Mutating a minibinder against FAM136A

The target was the protein FAM136A from sea anemones (Actiniaria). Its site was a long, mostly helical surface of mixed hydrophobic and polar side chains, with a loop at one end.

Target sequence: MAAAAEARVKSELEKTLESLEQHQLRPIQHKSHLCAAKCCDNQSASKASVQQCMTRCFQPLQDIQKFMETELQRFQGRLSRCAQQCQDDIQDKVDTNTSQSDMNKYQEQLEKCVEKCCNDSIPVISTMHDKMKKIIRETDQKS

Starting binder sequence: GLSYEGQLLIWELLMAIDYIIHMARLRVRARGGSPEAQAEIDRLEEEYKRAIEELAEELRREAEQ

The 65-residue binder laid its first helix along this site, running from L2 beside target E21 and L25 to R31 at the loop residue V94. Nothing here was measured; every structure and outcome was a prediction. Each mutant was made from, and compared with, the best design so far, called the reference.

The first mutation, L14V, shortened a leucine that rested against target K10 and E14. What it did, basically, was leave predicted binding as it was. Valine kept K10 and lost E14, suggesting that the latter contact mattered little. The starting design remained the reference.

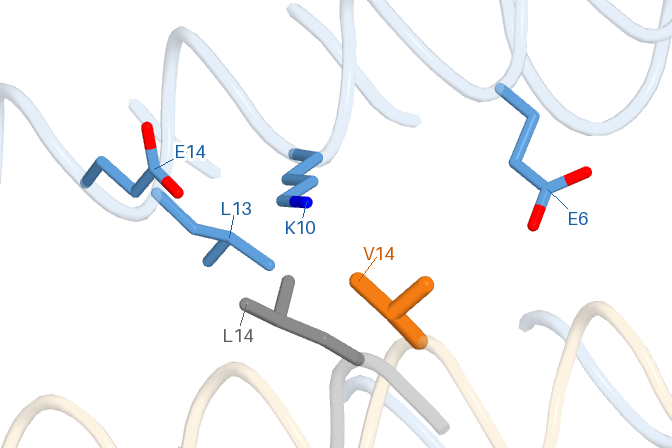
L14V beside target K10 and E14, with the old side chain gray, the new one orange and target residues blue. Only one of the repeated predictions is pictured each time, with dashes for its possible hydrogen bonds; the text goes by what most predictions agree on, which may be fewer bonds.

I20A trimmed an isoleucine lying against target S80. Its predicted affinity came out ahead, and it became the reference. Alanine still met S80, while binder I17 traded target E6 for Q76, and binder L13 and L14 lost target L13 and E14, respectively. The smaller side chain probably let the helix settle more comfortably.

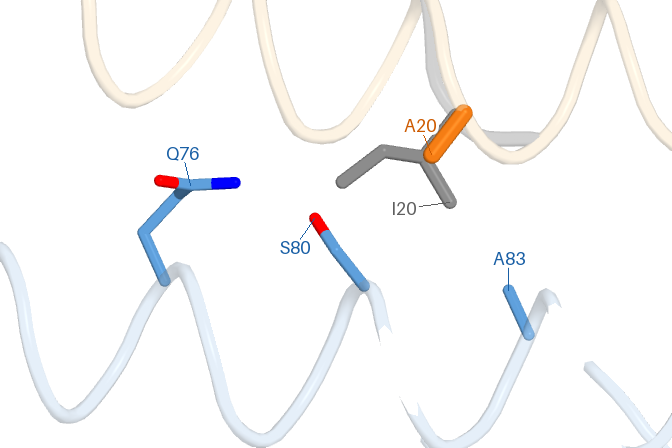
I20A with target Q76, S80 and A83.

L2V and I21L came together. Binder L2 by now only grazed target E21, whereas I21 sat against target E6 and V114. The mutant looked like a worse binder in the model and was dropped. V2 found no steady partner, the new L21 kept only V114, and binder I17 and A20 lost target Q76 and S80. The reshaping at 21 may have unsettled its neighbors, though neither mutation was tested alone.

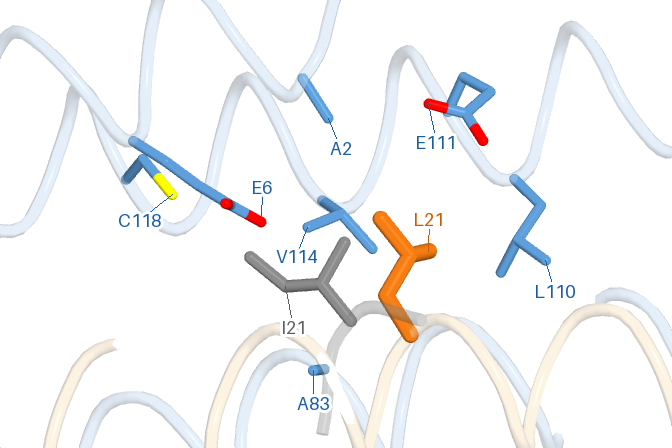
I21L with target E6, L110 and V114.

G32R replaced a glycine that skimmed target V94, D95, T96 and M103. It made for a far worse predicted binder and was discarded. The complex could not be modelled reliably, but arginine may simply have lacked room beside the loop.

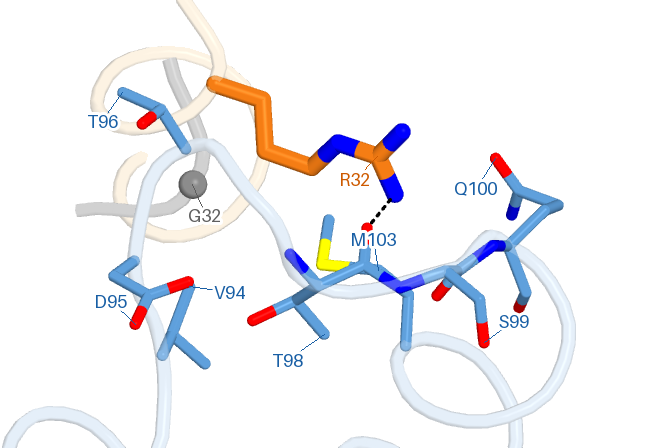
G32R with target V94, D95, T96 and M103.

R31A removed an arginine that lay along target Q91 and V94 and hydrogen-bonded to the Q91 backbone. This basically left computed binding unchanged, and the reference stood. Alanine still touched both residues, although that hydrogen bond and the backbone bond between binder R27 and Q91 disappeared. Apparently neither bond was essential.

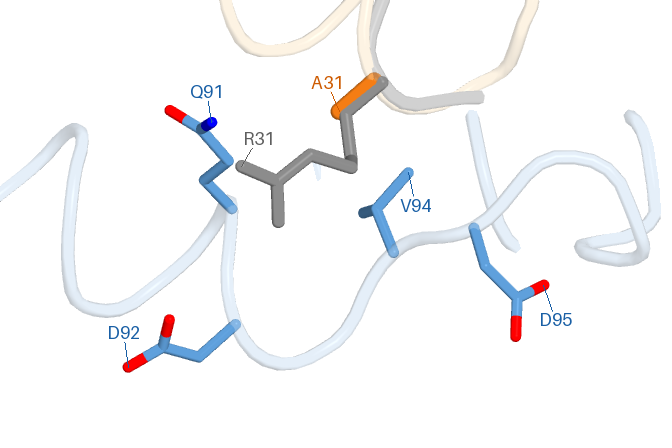
R31A with target Q91 and V94.

L2Y put an aromatic ring in place of the leucine grazing target E21. Its predicted affinity, set against the reference, came out even, so leucine stayed. Tyrosine only brushed target Q29 and Q65, probably too lightly to matter, and a salt bridge from binder D18 to target K10 brought no evident gain.

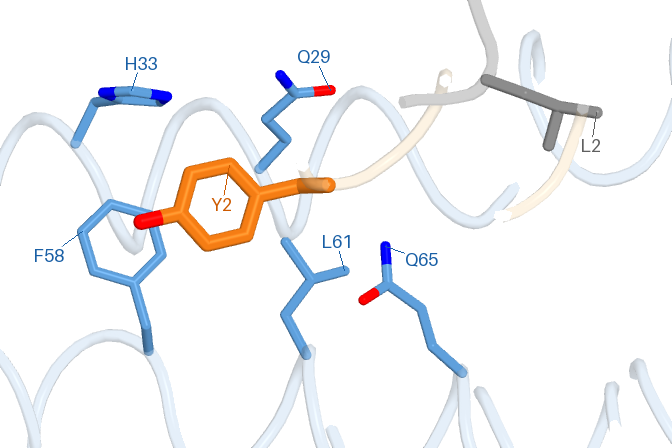
L2Y near target Q29 and Q65, with the old binder superimposed on the new pose.

R31I exchanged the arginine at target Q91 and V94 for a branched hydrophobic residue. This mutant looked like a far worse binder in the prediction and was rejected. It had no dependable placement on the target. Since alanine had been tolerated, the likelier problem was isoleucine's bulk near the backbone, rather than the lost charge.

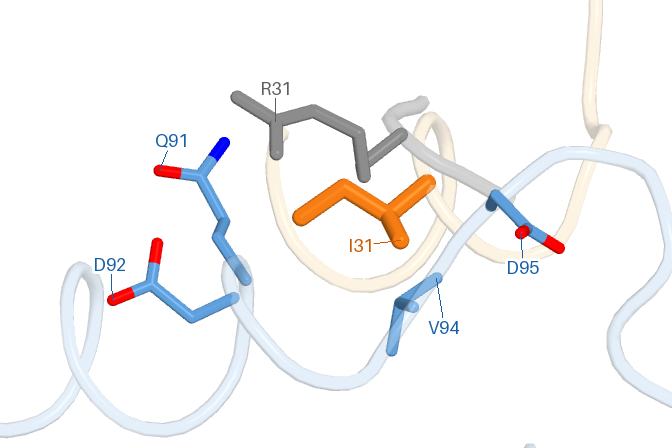
R31I superimposed on the earlier design's pose, beside target Q91 and V94.

V28Q changed a valine nestled against target I90 and L110. It made for a much poorer binder in the calculation, and valine was retained. No trustworthy arrangement emerged, but a longer, polar side chain would plausibly suit that hydrophobic patch badly, shedding water without finding hydrogen-bond partners.

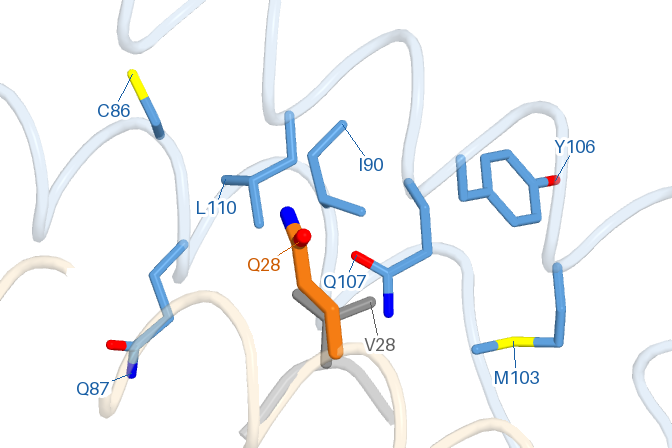
V28Q superimposed on the earlier design's pose, beside target I90, M103 and L110.

L13A was paired with R27Q. Binder L13 had contacted target L72 and Q76, while R27 lay against target Q87 and shared a backbone hydrogen bond with Q91. What the pair did was boost predicted binding greatly, and both were carried forward. A13 touched only Q76, and Q27 preserved the arginine's contacts. No new contact explained the gain; relief of crowding at 13 was plausible, but the credit could not be divided.

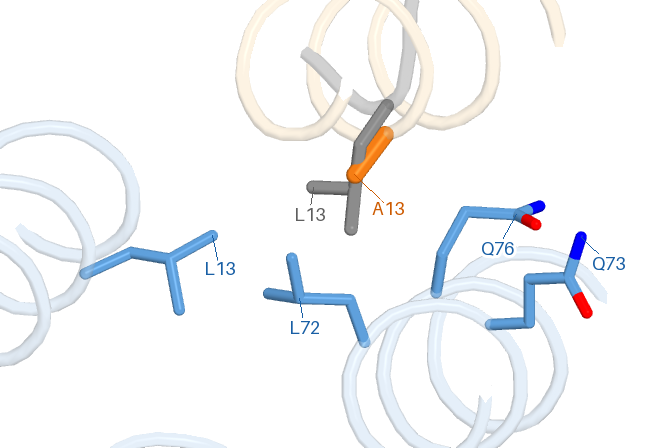
Binder L13A with target L13, L72 and Q76.

S3N, I10L and R31K followed. Binder S3 had no consistent partner, I10 touched target L17, and R31 leaned on target Q91 and V94. The mutant's computed affinity came out ahead, making it the reference. N3 just reached target E21, L10 spread across target L13, E14 and L17, and K31 hydrogen-bonded to the Q91 and V94 backbones. Either the broader packing or the hold on those carbonyls could have helped.

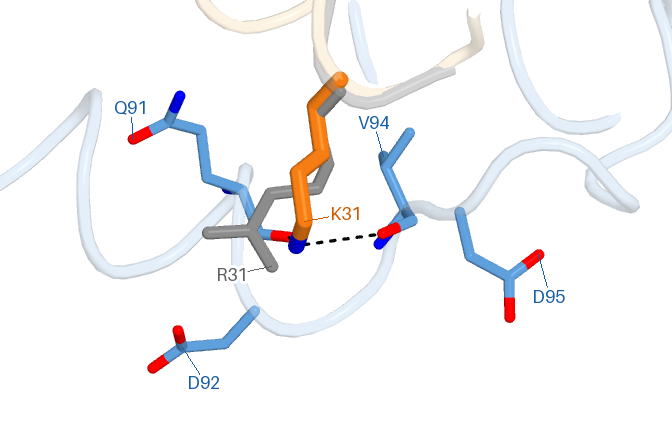
R31K with target Q91 and V94.

A16N enlarged an alanine facing target Q76. It looked like a weaker binder than the reference in the model and was not kept. Asparagine still met Q76, and binder R25 gained a salt bridge to target E6, so the contacts did not explain the loss. Asparagine's lower helix propensity might have.

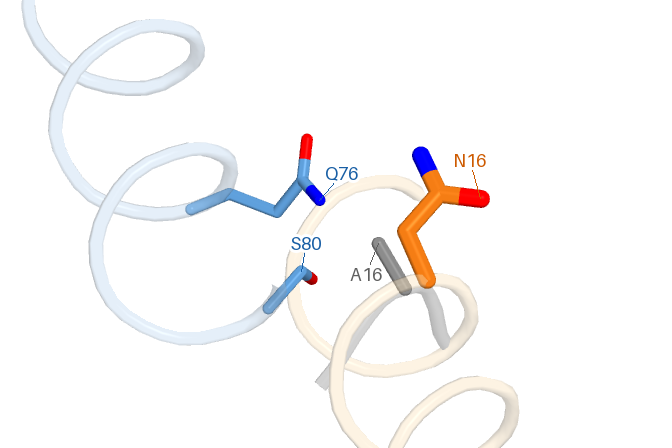
A16N with target Q76 and S80.

L14I and I21M altered the leucine at target K10 and the isoleucine at target E6 and V114. Together they made for a worse predicted binder and were set aside. I14 kept K10 and M21 added target L79 and C118, but binder A24 lost target L110. Methionine's extra reach may have cost some fit nearby, although I14 could also have been responsible.

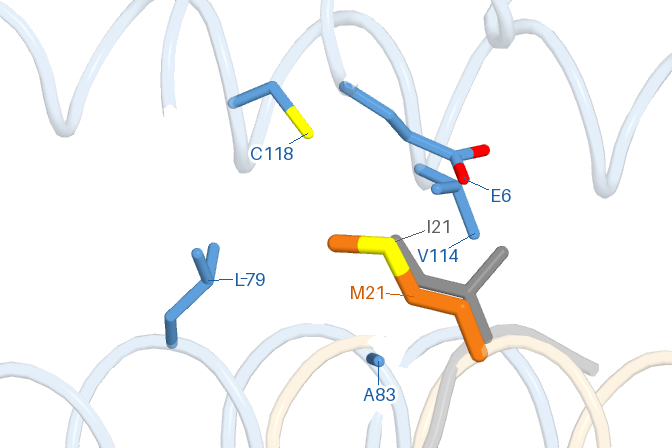
I21M with target E6, L79, V114 and C118.

G6R gave a long side chain to a glycine that had scarcely reached target L17. Its effect was to boost modelled binding, and it joined the reference. Arginine lay across target L25, Q65 and M68 and hydrogen-bonded to Q65. Binder L2 also settled against target L61 and Q65, with a backbone hydrogen bond to the latter. Arginine's aliphatic stem and polar tip seemed to suit this mixed patch, anchoring the start of the helix.

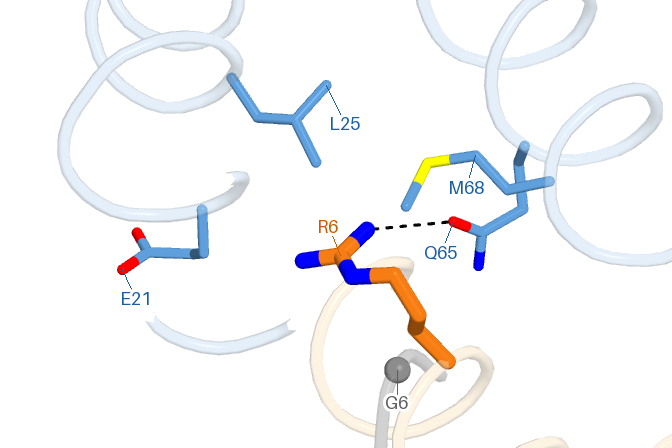
G6R with target L25, Q65 and M68.

L10Y, I17F and D18E were combined. Binder L10 had covered target L13, E14 and L17, I17 met target Q76 and L79, and D18 sat near the like-charged target E6. Predicted affinity came out far behind the reference, which stayed. Y10 kept only L17, F17 met target V9 and L79, E18 grazed target K10, and the hydrogen bonds to target Q65 vanished. The rings may have wedged the helix out of position, though no mutation was isolated.

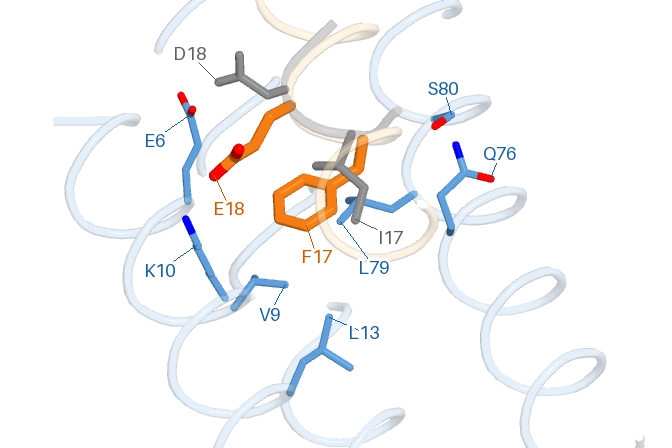
I17F and D18E with target E6, V9, K10 and L79.

A20M lengthened the alanine against target S80. The mutant looked like a poorer binder by computation, so alanine remained. Methionine reached target Q84 as well, but binder L10 lost target L13. As with the original isoleucine, bulk here seemed to hinder the seating of the helix.

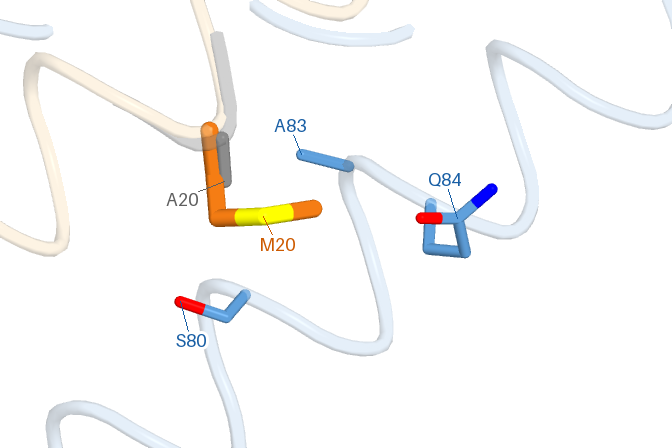
A20M with target S80, A83 and Q84.

Q27G stripped away the glutamine that contacted target Q87 and shared a backbone hydrogen bond with Q91. It made for an essentially unchanged binder in the prediction and was not adopted. Glycine only skimmed both residues, while binder K31 gained contact with Q91. The glutamine side chain apparently contributed little.

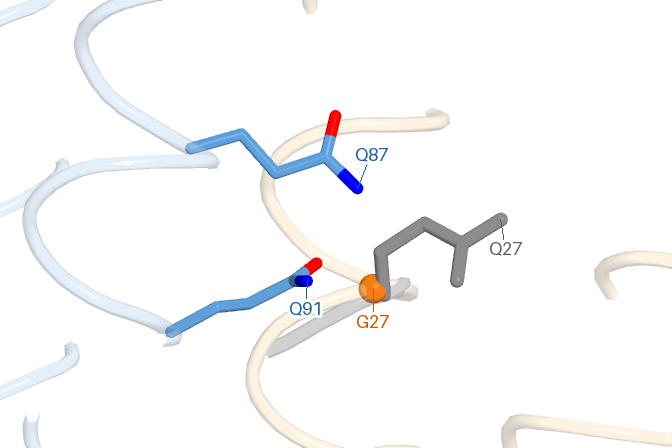
Q27G with target Q87 and Q91.

A24L enlarged the alanine lying against target Q87 and L110. What it did was reduce predicted binding sharply, and it was discarded. The binder could no longer be placed with any certainty; presumably a space that suited a methyl group could not take leucine.

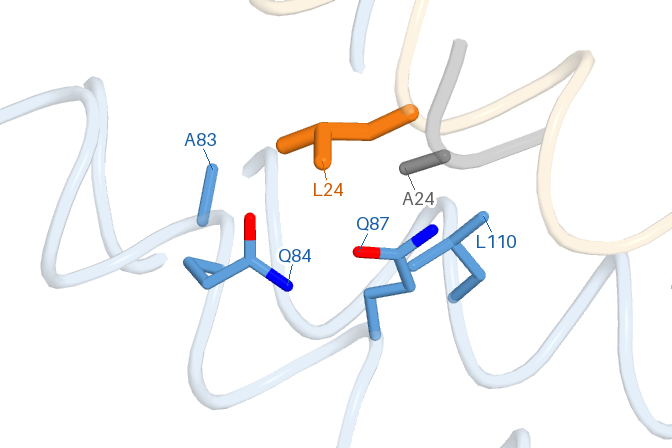
A24L with target A83, Q87 and L110.

A13L and A20S changed the alanine at target L72 and Q76 and the one at target S80. The mutant's expected affinity came out far behind, and both alanines stayed. Leucine added target L13 and serine hydrogen-bonded to S80, but binder R6 lost target M68, and the hydrogen bonds to target Q65 went too. This fitted the idea of crowding at binder position 13, without clearing the serine.

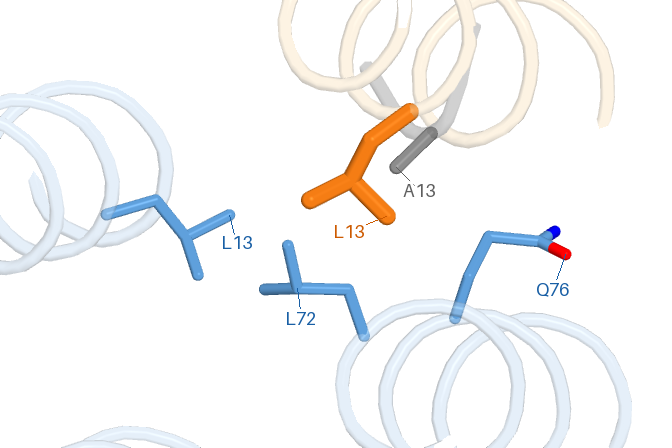
Binder A13L with target L13, L72 and Q76.

R6Y, V28T and R29Q came as a set. Binder R6 had engaged target L25, Q65 and M68, V28 rested on target I90 and L110, and R29 brushed target Q107. The mutant looked like a far worse binder in the model and was dropped. Y6 covered the same patch without hydrogen-bonding, binder L2 lost Q65, and T28 and Q29 made only glancing contacts. Both ends of the helix had probably loosened.

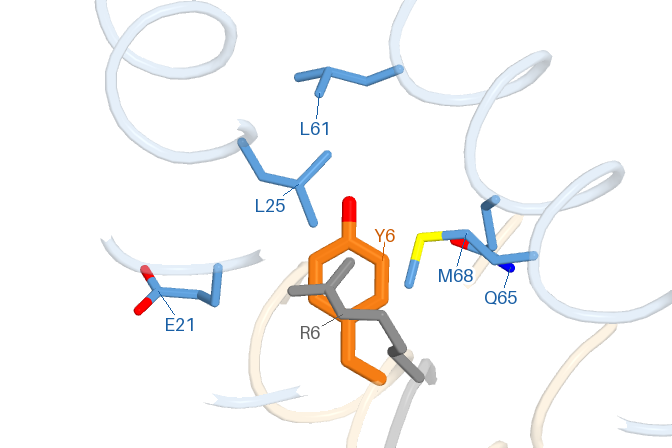
R6Y with target L25, Q65 and M68.

The best design overall was the G6R mutant, which also carried S3N, I10L, L13A, I20A, R27Q and R31K. It was predicted to bind far better than the start, with a confidently modelled interface.

Final binder sequence: GLNYERQLLLWEALMAIDYAIHMARLQVRAKGGSPEAQAEIDRLEEEYKRAIEELAEELRREAEQ

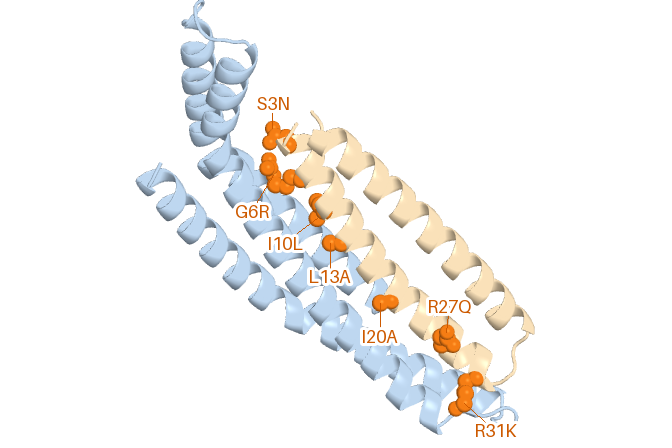
The final complex, with the target pale blue, the binder pale orange and side chains that differ from the start as orange spheres.

The predictions favored a helix that lay close to the target and was held at both ends. Near its start, that meant arginine at binder position 6 for target L25, Q65 and M68, supported by L2. At the far end, it meant valine at 28 against target I90 and L110, with lysine at 31 reaching the target backbone, although alanine had matched arginine there. In between, the favored designs had alanines at 13, 16, 20 and 24, facing the target helix from Q76 to Q87, alongside the binder's aliphatic L10, I17 and I21. The preferences at 10, 13, 17 and 21, and for lysine at 31, rested on combined mutations, while positions 2, 14 and 27 each tolerated a substitution.

The predictions disfavored larger residues at 16, 20, 24 and 32, a polar residue at 28, isoleucine at 31 and, less certainly, leucine at 13 or aromatic rings at 10 and 17. Along the middle of this site, they favored a close fit of small side chains over extra contacts from large ones.